# Minibinder designs against a DUF4911 protein

The target was the DUF4911 domain-containing protein from Thermanaerosceptrum fracticalcis.

Target sequence: MRLSAYHGKNTLSTIRPENREEALVKIKTKPEHINFIIKILETHSHLTIPVQLDPQEGYVGLHTPKDRLQELLIILENIPRPLEIINKINK

Starting binder: SISREDADRLMEKMDREIERARAAGKPRRLVDLISMMRGNFFLIVKYAKDPRANFRRVKAILERRIEREPSLSPEDKEILRGLLRDMERIIMN

The predicted pose of the binder on its target:
Amino acid sequence: MRLSAYHGKNTLSTIRPENREEALVKIKTKPEHINFIIKILETHSHLTIPVQLDPQEGYVGLHTPKDRLQELLIILENIPRPLEIINKINK
Amino acid sequence: SISREDADRLMEKMDREIERARAAGKPRRLVDLISMMRGNFFLIVKYAKDPRANFRRVKAILERRIEREPSLSPEDKEILRGLLRDMERIIMN
């Protein structure tokens, strides 16, 4: 199986015609916490729908409008599992 | 494997649909849903180790959101369902 590379490049968000200022957030957690964190985030599907980038290494990708980024960060801070925000990709 | 050219074309289509929706004064919910589809598509195609598994989860959530969205006309819902089919074609073959 070919592994998808995490290039870290967010070129598509910078090409957006409206310059809508999307926020792309990558988090890392322990693999055993992935399902719990995903379930929490799925109850907030108006903000984000999580993408499991590499569940074996505990990486999850989140996309949200920039004007909702603060609300997303508060939710992440209140999840009762350790997680690290690795990258906030804004224009 | 996912065609980069096909993925780029769909991303451009979603950008055009966002522009069209804003110019027509459509509900913000329509713009938000297209943007969410675009962002999830980007993450799945560019960064996910298992694009198909991710798309199945995202599709289930989006279909429910589209069906239960009272602010959207049937025409607007069909725009969203069409984009979802385009994503599926590219990711699932």

All structures and binding effects were predicted from computer models of the interface, and none was measured.

Design 1. The starting binder received K49R, L62F and R65F. K49 had a backbone hydrogen bond with target L53 and a salt bridge with D54, L62 touched target I49, and R65 hydrogen-bonded to the backbone of target S45. The changes seemed to diminish predicted affinity, and the start remained the parent. R49 and F62 kept their partners, while F65 lay against target S45 and I49 without the hydrogen bond, and the binder shifted. The lost bond or the added bulk in helix 3 may have been responsible.

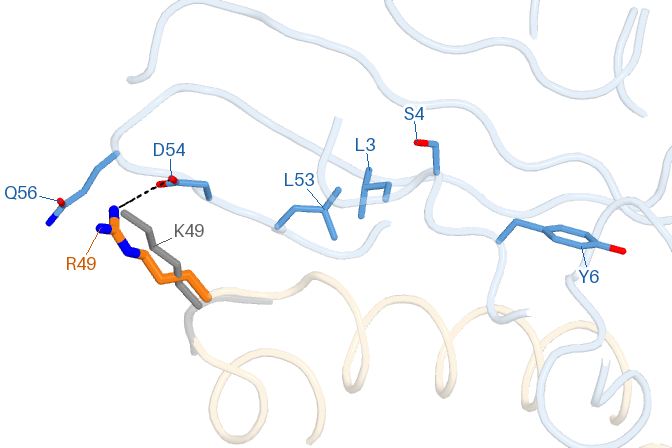
K49R near target L53 and D54, with the old side chain gray, the new one orange and target residues blue. Only one of the repeated predictions is pictured each time, with dashes for its possible hydrogen bonds; some don't hold up in repeat predictions, and the text doesn't count them.

Design 2. N40Q lengthened a side chain resting on target V51, and R65L replaced the arginine bonded to target S45. For this pair, predicted binding was far lower. The binder could not be placed reliably, so neither change could be singled out.

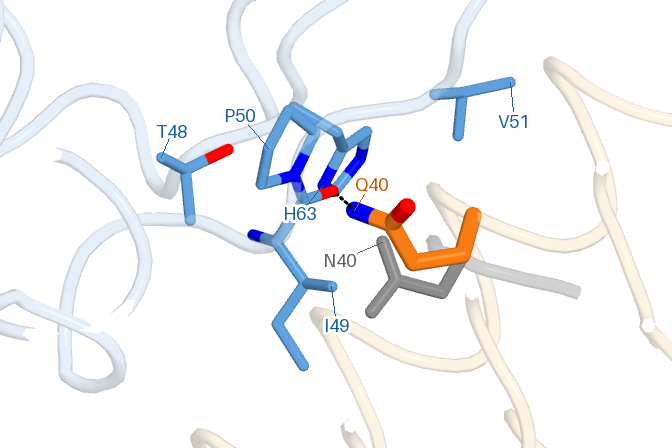
N40Q with target I49, V51 and H63.

Design 3. M11Q altered a helix 1 residue that lay against target L12. Here the change sharply lowered modelled binding. No dependable complex emerged. A polar amide probably substituted poorly for hydrophobic methionine, either against the target or within the binder's own fold.

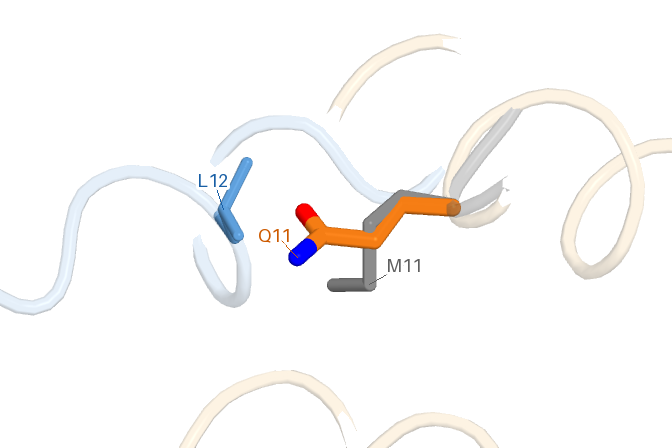
M11Q overlaid on the parent complex, beside target L12.

Design 4. D15Y and E19H both fell in helix 1, where D15 had no steady target partner and E19 sat near the like-charged target E18. The predicted call: better, making this the parent. The binder shifted, Y15 settled against target R16, and H19 made no lasting contact. Aromatic packing on arginine, relief of charge repulsion, or both may have helped.

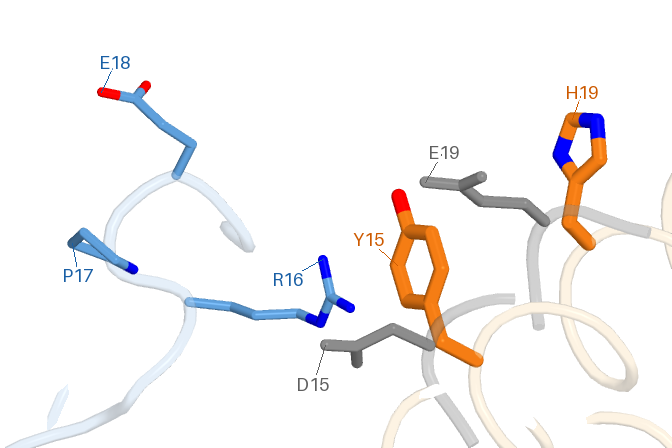
D15Y and E19H with target R16, P17 and E18.

Design 5. R57E reversed the charge of a helix 3 residue touching target Q52. It seemed to diminish predicted affinity greatly. The binder's placement became uncertain. Loss of that contact or repulsion from nearby target E42 offered possible explanations.

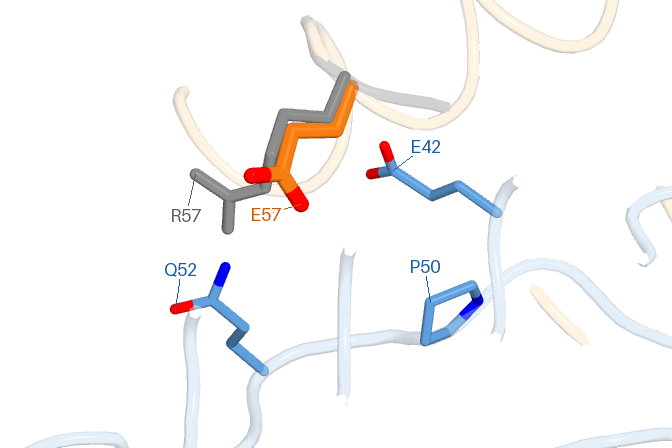
R57E overlaid on the parent complex, with target E42, P50 and Q52.

Design 6. Y47L replaced a helix 2 ring that rested on target Y6 and L53. For Y47L, computed binding was higher, and the change was carried forward. L47 only grazed target L53, but binder A48 now sat against that residue. Removing the ring may have let the adjoining loop fit more closely to the target strand.

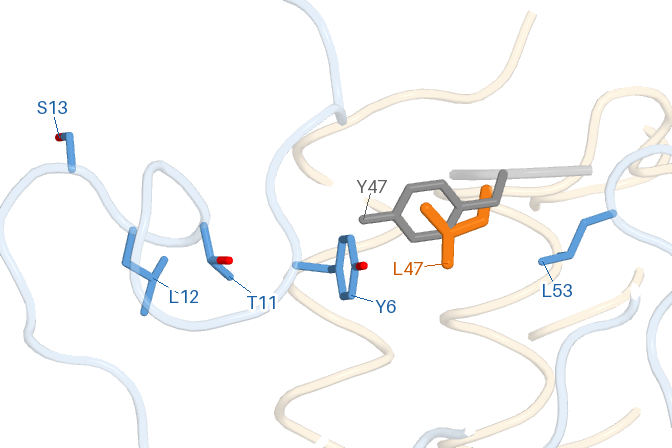
Y47L with target Y6, L12 and L53.

Design 7. M11I, H19R and G39A came together. Neither M11 nor H19 had a steady target contact in the parent, and G39 just brushed target H63. Here the changes raised predicted binding, giving a new parent. I11 and R19 also lacked steady partners, while A39 fitted against target E22 and H63. The binder shifted, bringing its M36 and N40 onto target H63, with N40 forming a hydrogen bond. The alanine methyl may have filled a gap and steadied helix 2, although its effect was not isolated.

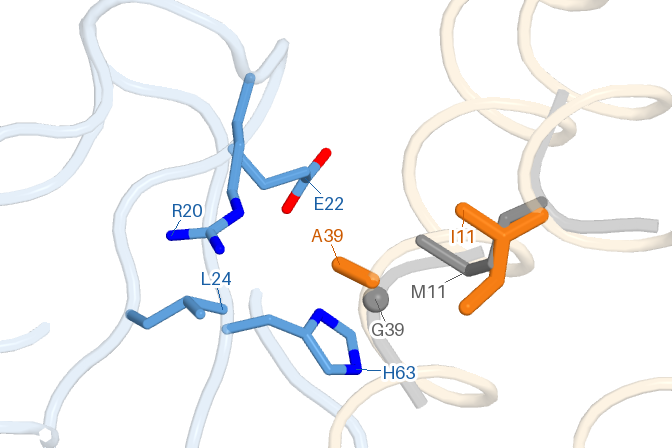
G39A and M11I with target E22, L24 and H63.

Design 8. N40H replaced the asparagine that hydrogen-bonded to target H63 and the backbone of target I49. The predicted call: far worse. H40 touched both residues but bonded to neither. The binder moved, its M36 and V58 leaving target I49 and its I61 leaving target E42. The larger ring probably could not reproduce the amide's bonding geometry.

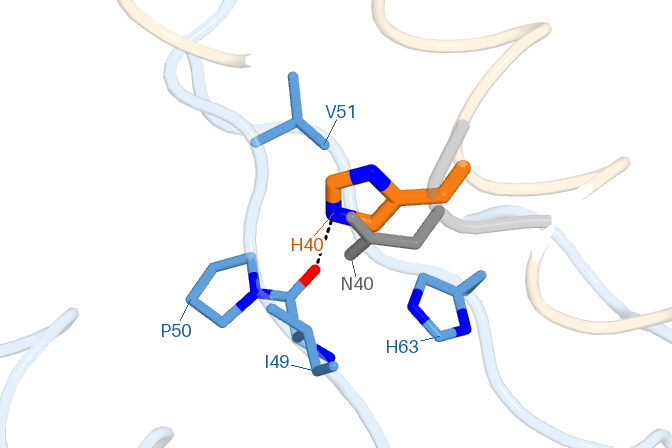
N40H with target I49, P50, V51 and H63.

Design 9. D32R reversed the charge of a helix 2 residue in faint contact with target E22. It seemed to leave predicted affinity intact and was not kept. R32 reached target P65 and formed a salt bridge with D67. Binder Y15 and R38 gained contacts with target N19, but binder L43 lost target L24. Gains at the edge may have been offset by poorer central packing.

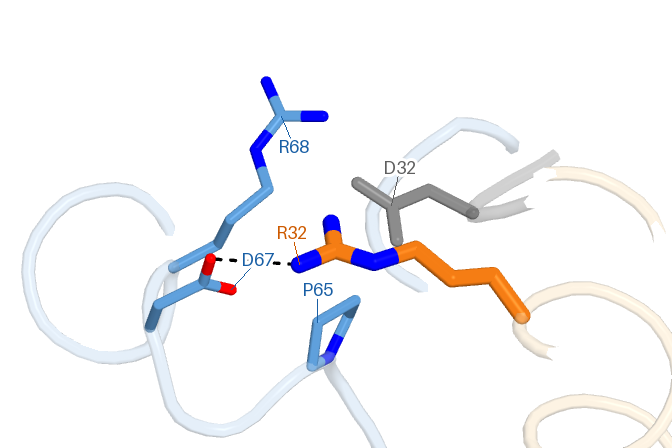
D32R with target P65, D67 and R68.

Design 10. R22G, L47F and R65S spanned the three helices. R22 had a salt bridge with target E21, L47 skimmed target L53 and I89, and R65 bonded to target S45 while touching H46. For this set, modelled binding was much lower. No reliable arrangement was found. Lost polar contacts, a helix-weakening glycine and the return of a ring at binder position 47 were all plausible causes.

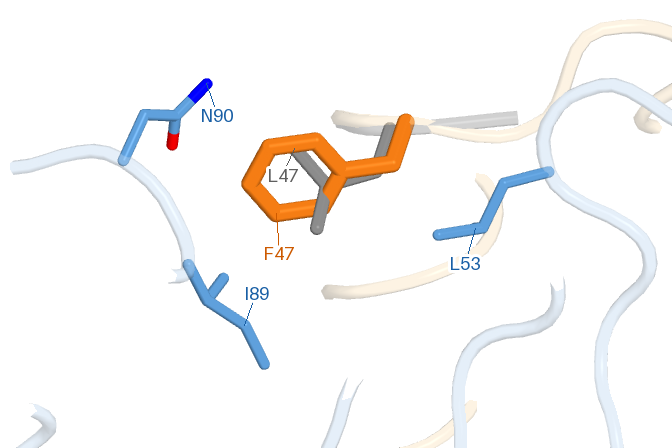
L47F overlaid on the parent complex, with target L53, I89 and N90.

Design 11. K49Y and N54Y were combined with R65S. K49 had held target L53 and D54, N54 lay on target V51 and Q52 and bonded to the latter's backbone, and R65 met target S45 and H46. Here the changes steeply lowered expected binding. The complex was too uncertain to interpret, though all the replaced side chains had made polar interactions that the substitutes may not have matched.

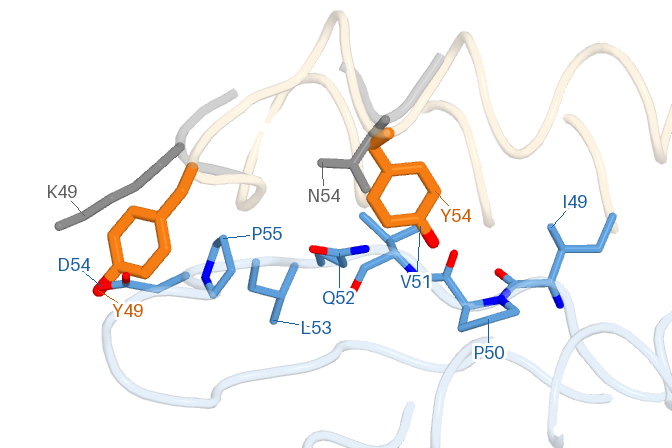
N54Y and K49Y overlaid on the parent complex, with target V51, Q52, L53 and D54.

Design 12. N40A removed the amide bonded to target I49 and H63, and L47I reshaped a side chain lightly touching target L53 and I89. The predicted call: worse. A40 scarcely reached target V51 and H63, while I47 sat more firmly on target L53. Despite some new contacts elsewhere, binder L43 lost target L24, L62 and H63. Together with design 8, this suggested that the N40 hydrogen bonds helped seat helix 2, though L47I could have contributed.

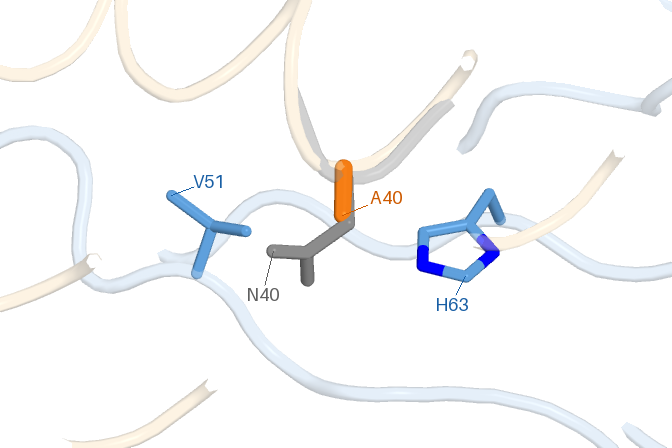
N40A with target V51 and H63, the parent overlaid on the new complex.

Design 13. The changes were R28K, F42Y and L47H. R28 had a salt bridge with target D67, F42 rested on target L24, and L47 lay at the fringe of target L53 and I89. The set seemed to diminish computed affinity severely. K28 lost the bridge, Y42 kept target L24, H47 brushed target L53, and binder S35 gained a hydrogen bond to target E22. Lysine's shorter reach or added polarity beside hydrophobic target residues may have caused the drop.

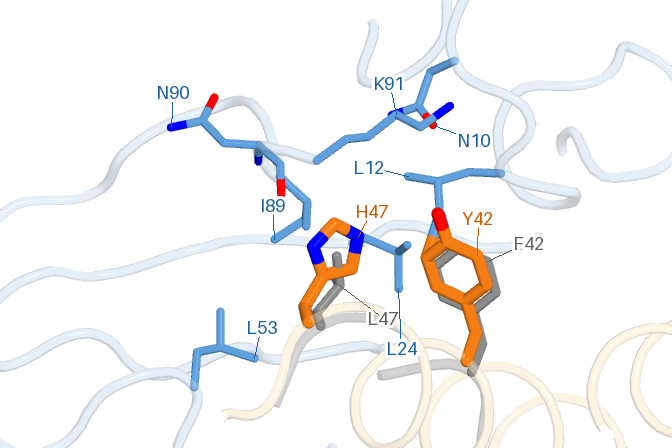
F42Y and L47H with target L24, L53 and I89.

Design 14. M36Q and I44L altered helix 2, where M36 contacted target I49 and H63, and I44 contacted target V51. For this pair, predicted binding was far lower. The model gave no trustworthy placement. A polar group at one hydrophobic contact, or different branching at the other, might have spoiled the fit.

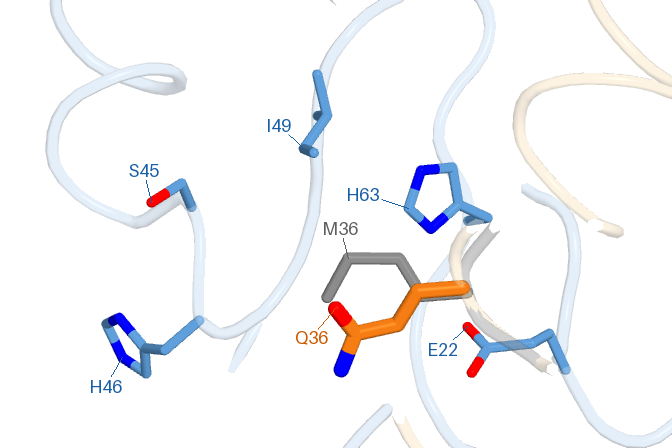
M36Q overlaid on the parent complex, with target H46, I49 and H63.

Design 15. N54T and I61N lay in helix 3. N54 had engaged target V51 and Q52, and I61 had leaned on target E42 and I49. Here the changes greatly lowered modelled binding. No binding mode was well defined. Threonine may have missed the backbone bond to target Q52, and asparagine was probably a poor partner for target I49.

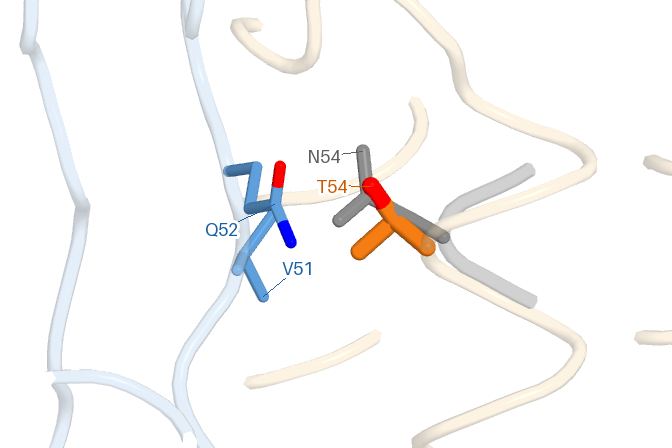
N54T overlaid on the parent complex, with target V51 and Q52.

Design 16. R19E changed a residue with no steady target contact, and F42W enlarged the ring on target L24. The predicted call: no real difference, so the parent stayed. E19 found no partner, and W42 still touched target L24. Both sites appeared to tolerate these substitutions, and E19 no longer showed its original closeness to target E18.

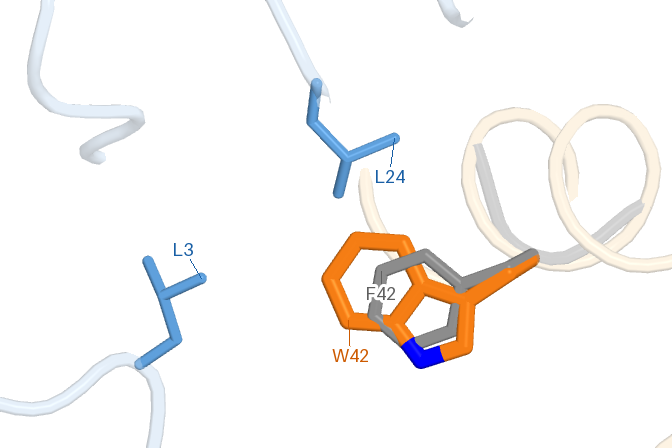
F42W with target L3 and L24, the parent overlaid on the new complex.

Design 17. R22K changed the salt-bridge partner of target E21, and N54Q lengthened the amide at target V51 and Q52. The pair seemed to diminish predicted affinity and was dropped. K22 kept the bridge, and Q54 kept both the packing and the backbone hydrogen bond, so the contacts did not explain the decline.

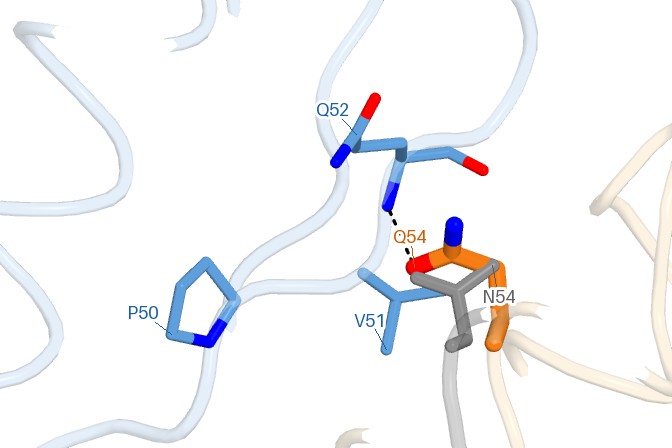
N54Q with target P50, V51 and Q52.

Design 7 was the best overall, carrying M11I, D15Y, E19R, G39A and Y47L relative to the start. Its predicted binding was far better than the starting binder's, and its interface was modelled with confidence.

Final binder: SISREDADRLIEKMYREIRRARAAGKPRRLVDLISMMRANFFLIVKLAKDPRANFRRVKAILERRIEREPSLSPEDKEILRGLLRDMERIIMN

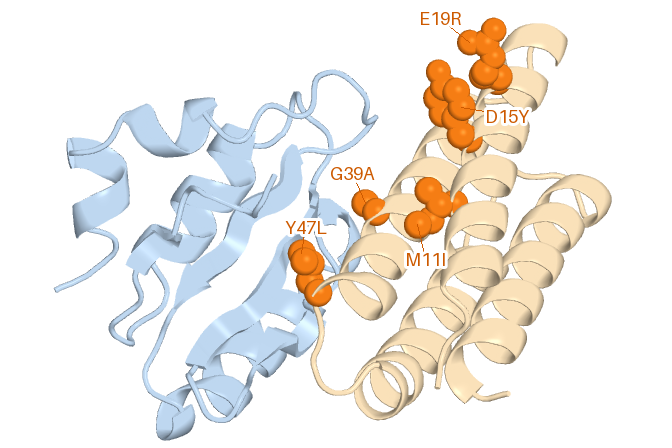
The final complex, with the target pale blue, the binder pale orange and side chains that differ from the start as orange spheres.

The predictions favored a hydrophobic face on binder helices 2 and 3. Binder M36, V58, I61 and L62 gathered around target I49, while binder F42, L43 and I44 covered the strand surface around target L24 and V51. At target H63, the best model used a small alanine at binder position 39 and a hydrogen-bonding asparagine at 40. Leucine was preferred to tyrosine at binder position 47, the only gain traced to a single change.

Around that face, the favored design retained backbone pairing between binder K49 and target L53, plus hydrogen bonds from binder N54 and R65 to the target backbone at Q52 and S45. Positive side chains at binder positions 22, 28 and 49 met target E21, D67 and D54, although an additional bridge from position 32 brought no predicted gain.

Single changes argued against glutamine at binder position 11, histidine at 40 and glutamate at 57. Less directly, the combined changes argued against making the hydrophobic face more polar or replacing binder N54 or R65.